User: What chemical problem does this site on a cupin domain protein from Actinomycetes pose for a 73-residue minibinder?

The target sequence is: MGQGIPAVLPLVSTVVAEAFDRWSPPLHEDFEKNAHNGRVGSSLLAETASVRIWETRLGPGERIPVHRHVLDYVWIALTSGRARQHLGDGSSREIAYERGHTQRFRIAEGAFHLHDMRNIGEEVLSFLVIEEKAGPNEPLELTGAQRH

The starting binder is: MKFRIIESDGEEWELFEVDTSSGLYVYVYLRGSTIIVRFSDKPLEDPDKIDLEKYEGSIRVIFDEDGDPKVKV

Reply: The binder has to cover exposed hydrophobic side chains on the target's strands while accommodating the charged and polar groups around them. At the start, binder Phe16, Val18, Val26, Val28, Val37 and Phe39 lie against a patch that includes target Leu45, Ile53, Ile76, Leu78, Leu128 and Ile130. Binder loops make polar contacts with target Glu55, Arg99 and Arg104. All structures and outcomes here are computed predictions, not measurements, and real binding may differ.

User: Each step builds on the current lead, the best design so far. What does Thr20→His do in the binder's second strand?

Reply: Predicted binding is far weaker. Thr20 rests against target Glu55, whereas the histidine variant cannot be placed reliably on the target. The ring may be too bulky for a spot that suits threonine, though that is only an inference. The starting design remains the current lead.

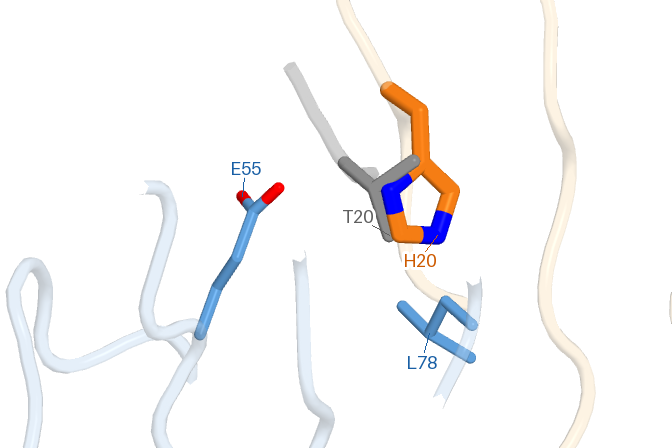
Thr20→His laid onto the earlier pose, with the old side chain gray, the new one orange, and target Glu55 and Leu78 blue. Each close-up shows one of several predicted models, with close polar atoms joined by dashes; the description keeps to bonds found in a majority of the models.

User: What about Asp19→Arg in that strand, together with Asp41→Gln in a loop?

Reply: Predicted binding is stronger, and both changes enter the current lead. Binder Asp19 grazes target Leu45 and Glu55, while arginine grazes only Leu45. Gln41 gives up a salt bridge to target Arg99. As the binder shifts, its Glu14 gains a hydrogen bond to target Ser50, and hydrophobic contacts are both made and lost. Removing a negative charge near target Glu55 may help, but neither change is tested alone.

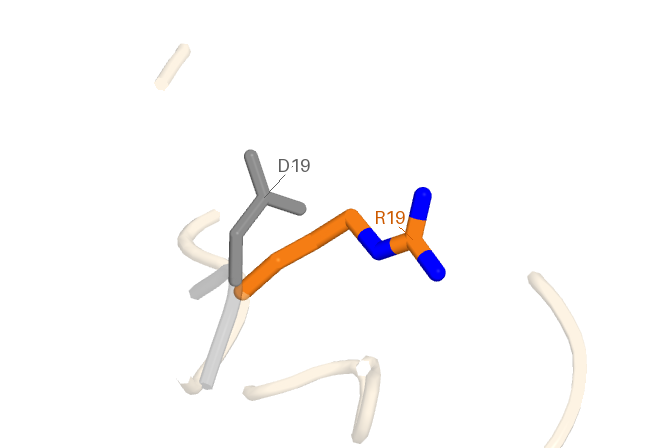
Asp19→Arg, with no target residue near enough to draw.

User: How does the loop change Asp64→Pro fare?

Reply: It leaves predicted binding about the same, so Asp64 stays. The backbone hydrogen bond from Asp64 to target Arg104 disappears, and proline only brushes target Arg99. That bond appears dispensable here.

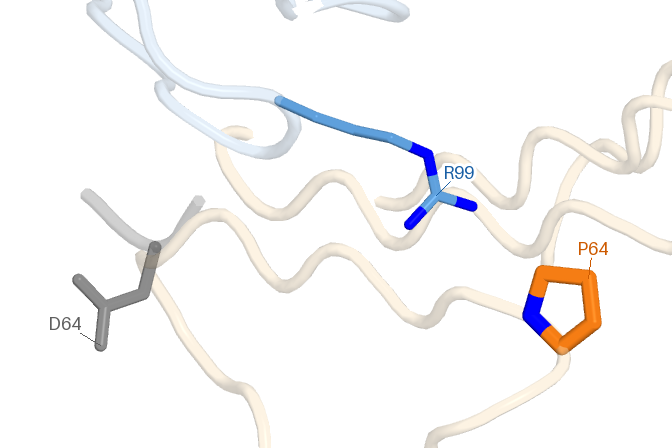
Asp64→Pro near target Arg99, with the old binder laid onto the new pose.

User: And Phe16→Ile, in the second strand?

Reply: This step improves predicted binding, and Ile16 joins the current lead. Phenylalanine contacts target Thr48, Val51 and Ile53, while isoleucine keeps Thr48 and Ile53. Added contact therefore does not explain the gain. A beta-branched side chain, which forks close to the backbone, favors strands and may fit this surface more easily than a ring.

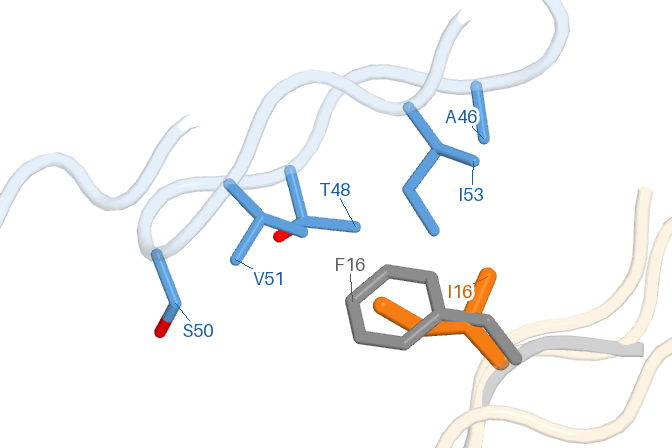
Phe16→Ile among target Ala46, Thr48, Ser50, Val51 and Ile53.

User: What comes of pairing Glu53→Gln with Tyr55→Leu?

Reply: Predicted binding is essentially unchanged, and neither is kept. These binder loop positions have no lasting contact with the target before or after, which may be why losing a charge and a ring matters little.

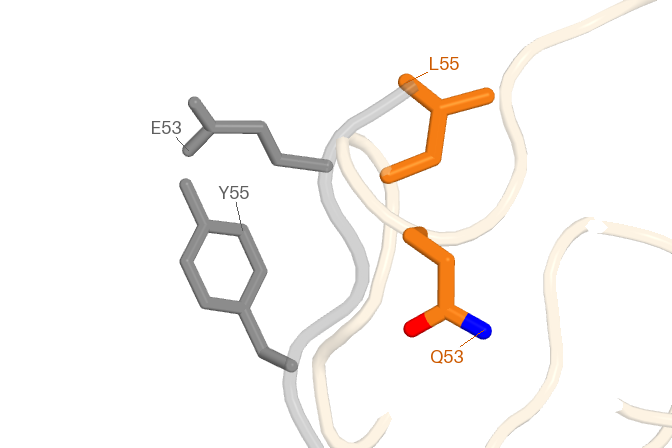
Glu53→Gln and Tyr55→Leu, with the old binder laid onto the new pose and no target residue in range.

User: Suppose Arg19→Glu comes with Arg60→Val, in the fifth strand?

Reply: There is little difference in predicted binding, so both arginines stay. Binder position 19 skims target Leu45 with either charge, and Val60 loses the arginine's contact with target Pro6. Binder Pro69 gains packing against target Val8 and Thr102 and a backbone hydrogen bond with Val8, while binder Ile35 leaves target Arg104. A positive charge at position 19 does not seem essential.

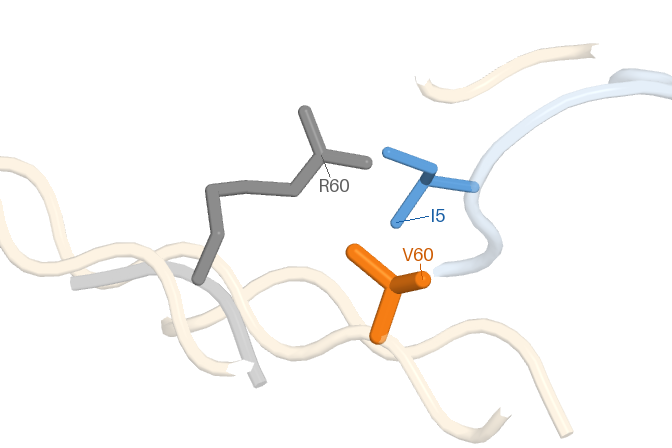
Arg60→Val near target Ile5, with the old binder laid onto the new pose.

User: What does Phe63→Asn do in the fifth strand?

Reply: Predicted binding holds about level, and the current lead keeps Phe63. In this comparison the ring lies against target Arg99 and Gly100, whereas asparagine meets target Arg104 and hydrogen-bonds to Arg106. The pose moves, and binder Val61 loses target Ile76 and Thr102. The new polar contact may offset the lost packing.

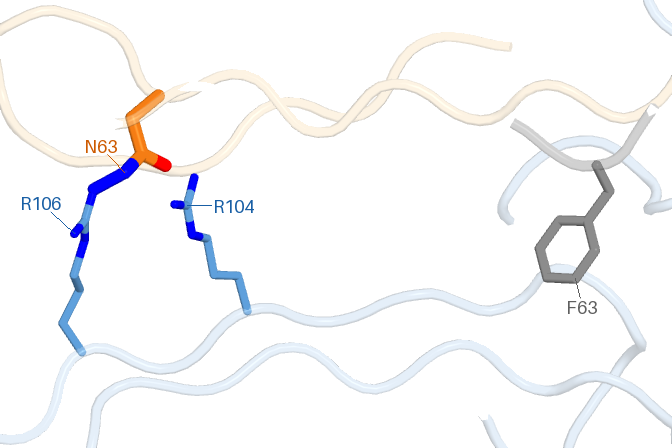
Phe63→Asn with target Arg104 and Arg106, the old binder laid onto the new pose.

User: How about Ser33→Tyr, in a loop?

Reply: Predicted binding is much the same, so serine stays. Both residues hydrogen-bond to target Arg104 through the backbone, which needs no particular side chain. Tyrosine also leans on target Arg106, without evident benefit.

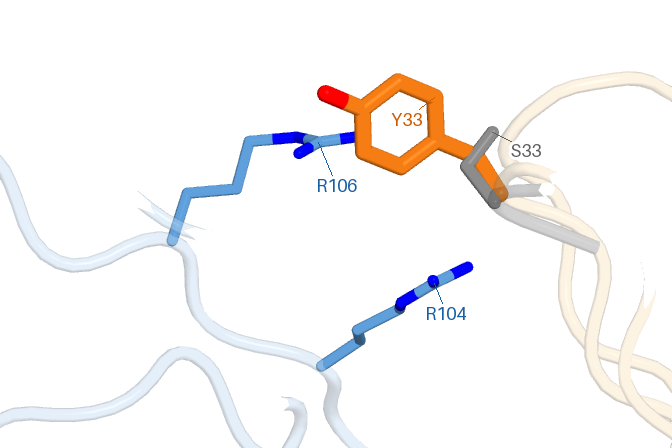
Ser33→Tyr beside target Arg104 and Arg106.

User: And the neighboring loop changes Gly57→Lys and Ser58→Thr?

Reply: They make no appreciable difference to predicted binding and are set aside. Binder Gly57 has a backbone hydrogen bond to target Arg104, which binder Ser58 also touches lightly. Neither replacement holds a steady contact, suggesting that these loop interactions contribute little.

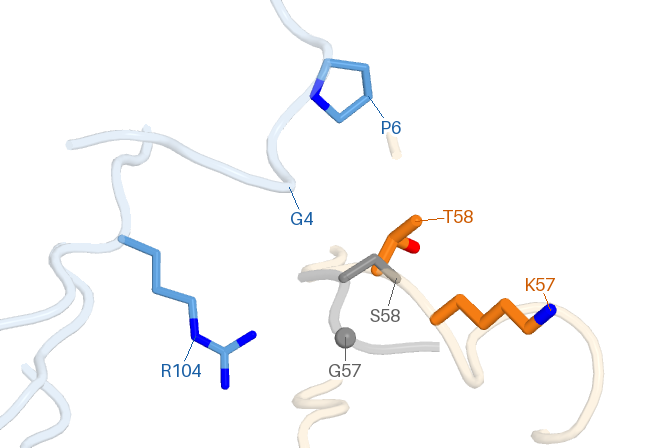
Gly57→Lys and Ser58→Thr with target Gly4, Pro6 and Arg104.

User: What happens with Glu53→Asp plus Tyr55→Pro?

Reply: Predicted binding stays roughly where it is, and so does the current lead. Neither loop position engages the target in either form. Elsewhere, binder Pro69 and Lys70 pick up target Val8 and Ile5 respectively, while binder Ile35 loses target Arg104.

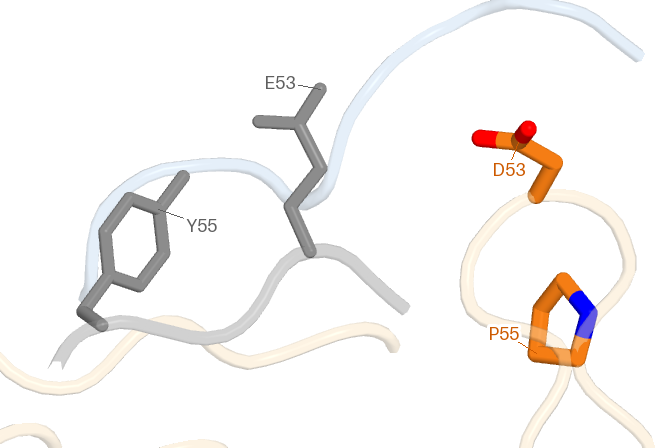
Glu53→Asp and Tyr55→Pro, with the old binder laid onto the new pose and no target residue close by.

User: What if Tyr55→Ser accompanies Arg60→Val?

Reply: The pair is neutral for predicted binding and is not carried forward. Binder position 55 still has no steady partner, and valine again gives up target Pro6. In a shifted pose, binder Pro69 meets target Thr102 and binder Val71 meets target Gly100, perhaps compensating.

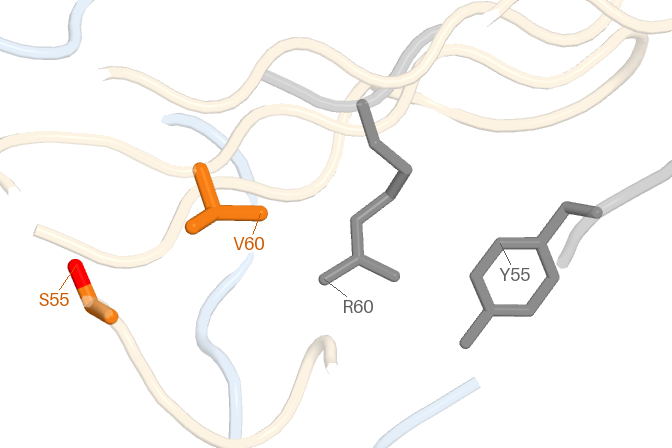
Tyr55→Ser and Arg60→Val, with the old binder laid onto the new pose and no target residue near enough to show.

User: How does Val37→His fare in the fourth strand?

Reply: Predicted binding is reduced, so Val37 stays. Valine sits against target Ile76, and histidine reaches both Ile76 and Ile130. Contact with target Arg104 also passes from binder Ile35 to Ile59. Despite its longer reach, histidine probably pays a price for placing polar ring nitrogens among hydrocarbon side chains that cannot hydrogen-bond to them.

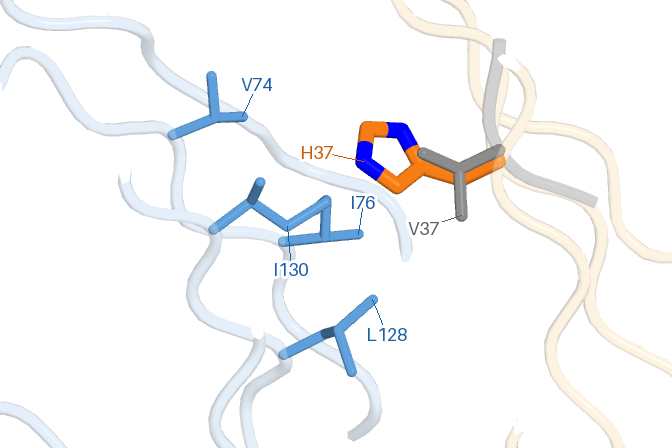
Val37→His among target Val74, Ile76, Leu128 and Ile130.

User: What about Glu14→Gln in the second strand, with Ser21→Arg in the following loop?

Reply: Predicted binding is about unchanged, and neither is adopted. Although the pose shifts, Gln14 preserves the hydrogen bond to target Ser50, so that bond apparently needs no charge. Arg21 keeps the backbone bond to target Glu55, trades serine's side-chain bond to it for packing, and hydrogen-bonds to target Ser43.

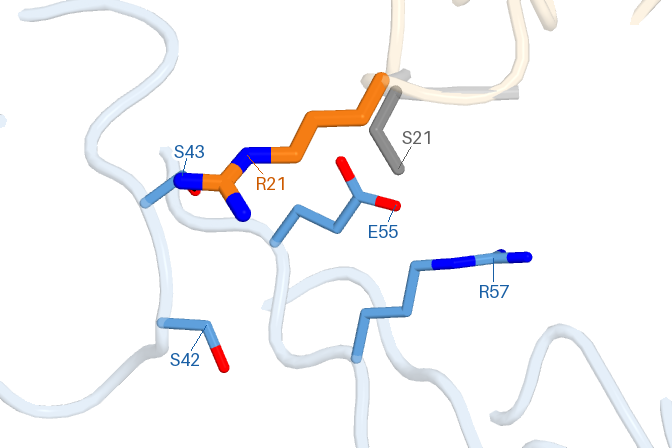
Ser21→Arg with target Ser42, Ser43, Glu55 and Arg57.

User: And Tyr55→Glu by itself?

Reply: Predicted binding hardly moves, and tyrosine stays. Neither side chain makes steady contact with the target, consistent with the other substitutions at this binder loop position.

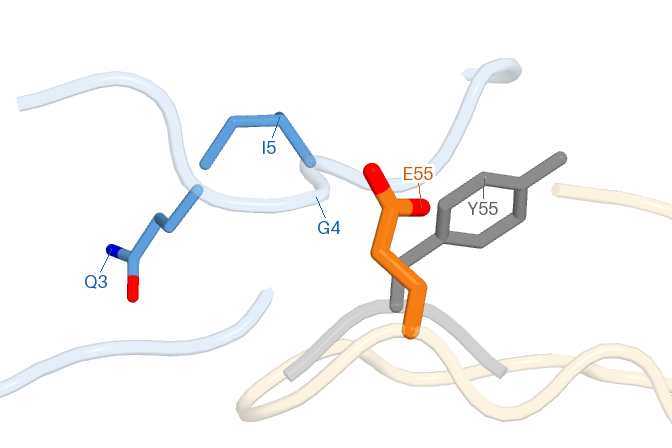
Tyr55→Glu with target Gln3, Gly4 and Ile5.

User: What does Phe39→Val do in the fourth strand?

Reply: Stronger predicted binding makes this variant the current lead. Phenylalanine touches target Ile76, Leu78 and Leu128, while valine touches only Leu78, so the contacts alone do not explain the result. As at binder position 16, a compact, strand-favoring residue may let the surfaces settle together better.

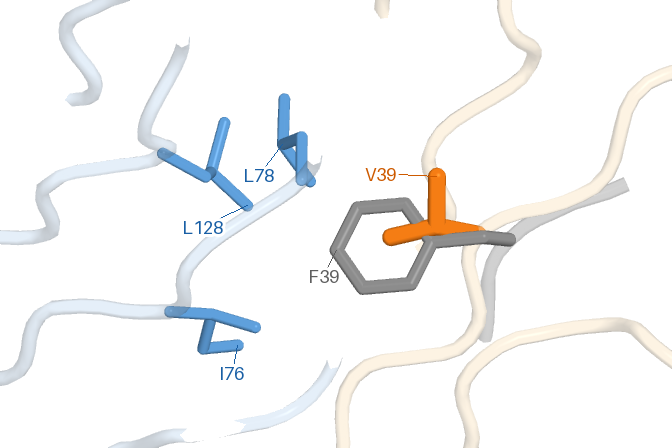
Phe39→Val with target Ile76, Leu78 and Leu128.

User: How about Glu14→His with Val71→Leu, in the sixth strand?

Reply: Predicted binding is weaker, and the pair is dropped. His14 loses the hydrogen bond to target Ser50. Val71 rests on target Gly100, whereas leucine only grazes Arg99. The binder shifts, its Gly57 gaining a backbone hydrogen bond to target Arg104 and its Phe63 reaching target Leu78. Either change could be responsible for the decline.

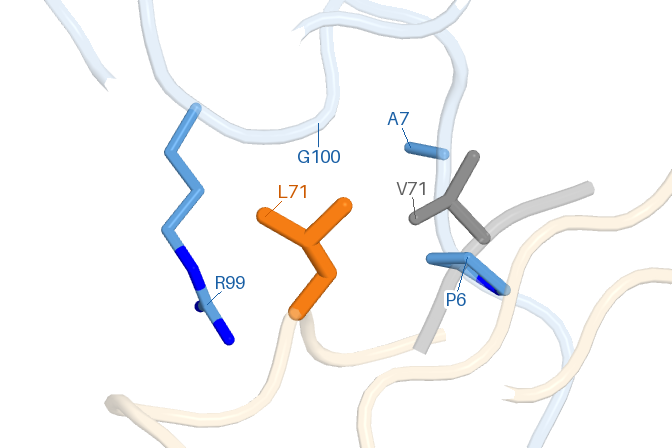
Val71→Leu with target Pro6, Ala7, Arg99 and Gly100, the old binder laid onto the new pose.

User: What follows from Met1→Arg, at the binder's amino terminus?

Reply: This step reduces predicted binding, so Met1 stays. Methionine lies against target Ala46, while arginine instead hydrogen-bonds to the backbone of target Leu45. The pose moves, bringing binder Phe3 and Glu14 into contact with target Thr48. These gains may not repay the lost nonpolar packing and the cost of drawing a charge out of water.

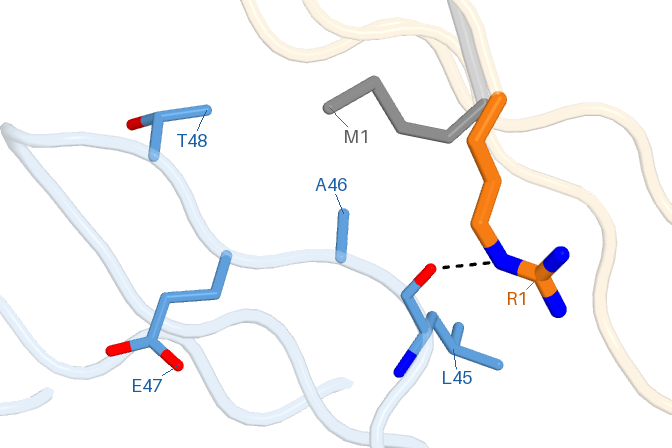
Met1→Arg beside target Leu45, Ala46, Glu47 and Thr48.

User: And Glu14→Tyr with Val71→Met?

Reply: Predicted binding weakens, and the current lead stands. Tyr14 only brushes target Ser50 in place of the hydrogen bond, and Met71 loses target Gly100 without finding a steady partner. Binder Phe3 gains target Thr48 as the pose shifts. Larger residues may fit poorly at one or both positions, but their effects cannot be separated.

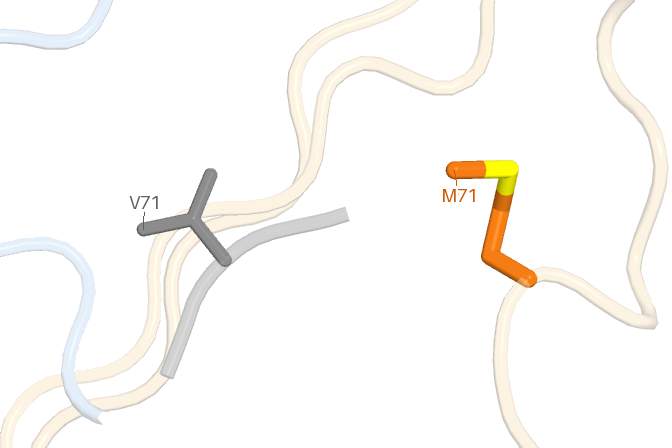
Val71→Met, with the old binder laid onto the new pose and no target residue within drawing range.

User: Which design ranks highest overall?

Reply: It is the one carrying Phe16→Ile, Asp19→Arg, Phe39→Val and Asp41→Gln. Its predicted binding is far stronger than that of the start, and its interface is modelled with confidence.

Its sequence is: MKFRIIESDGEEWELIEVRTSSGLYVYVYLRGSTIIVRVSQKPLEDPDKIDLEKYEGSIRVIFDEDGDPKVKV

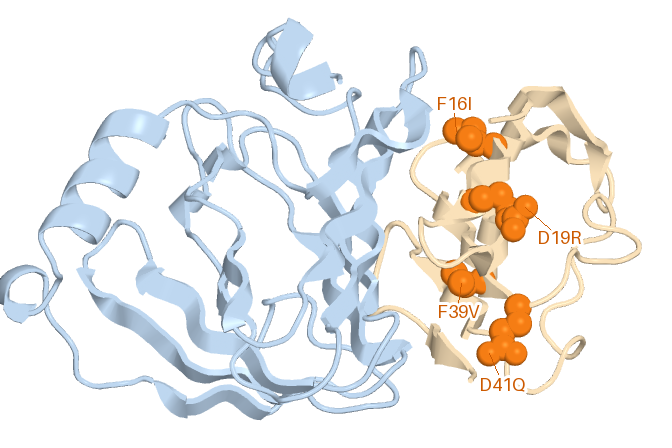
The whole final complex, with the target pale blue, the binder pale orange, and side chains that differ from the start as orange spheres.

User: What does this target want from a binder?

Reply: The predictions favor a sheet of compact hydrophobic side chains. Binder Ile16, Val18, Val26, Val28 and Leu30 cover target Leu45, Thr48, Val51, Ile53, Leu128 and Ile130. Binder Val37, Val39, Ile59, Val61 and Phe63 cover the area around target Ile76 and Leu78. At binder positions 16 and 39, beta-branched residues do better than phenylalanine despite touching less of the target.

Around that patch, they favor keeping binder Thr20 small beside target Glu55 and binder Met1 nonpolar against target Ala46. A hydrogen-bond partner for target Ser50 at binder position 14 and valine at 71 also look preferable, though that evidence comes from paired changes. Binder positions 21 and 33 make backbone hydrogen bonds that survive larger side chains, and binder loop positions 53 and 55 tolerate variety without gain.

The predictions argue against histidine at binder position 20 above all, and also against histidine at 37, arginine at 1, and enlarging 14 and 71 together.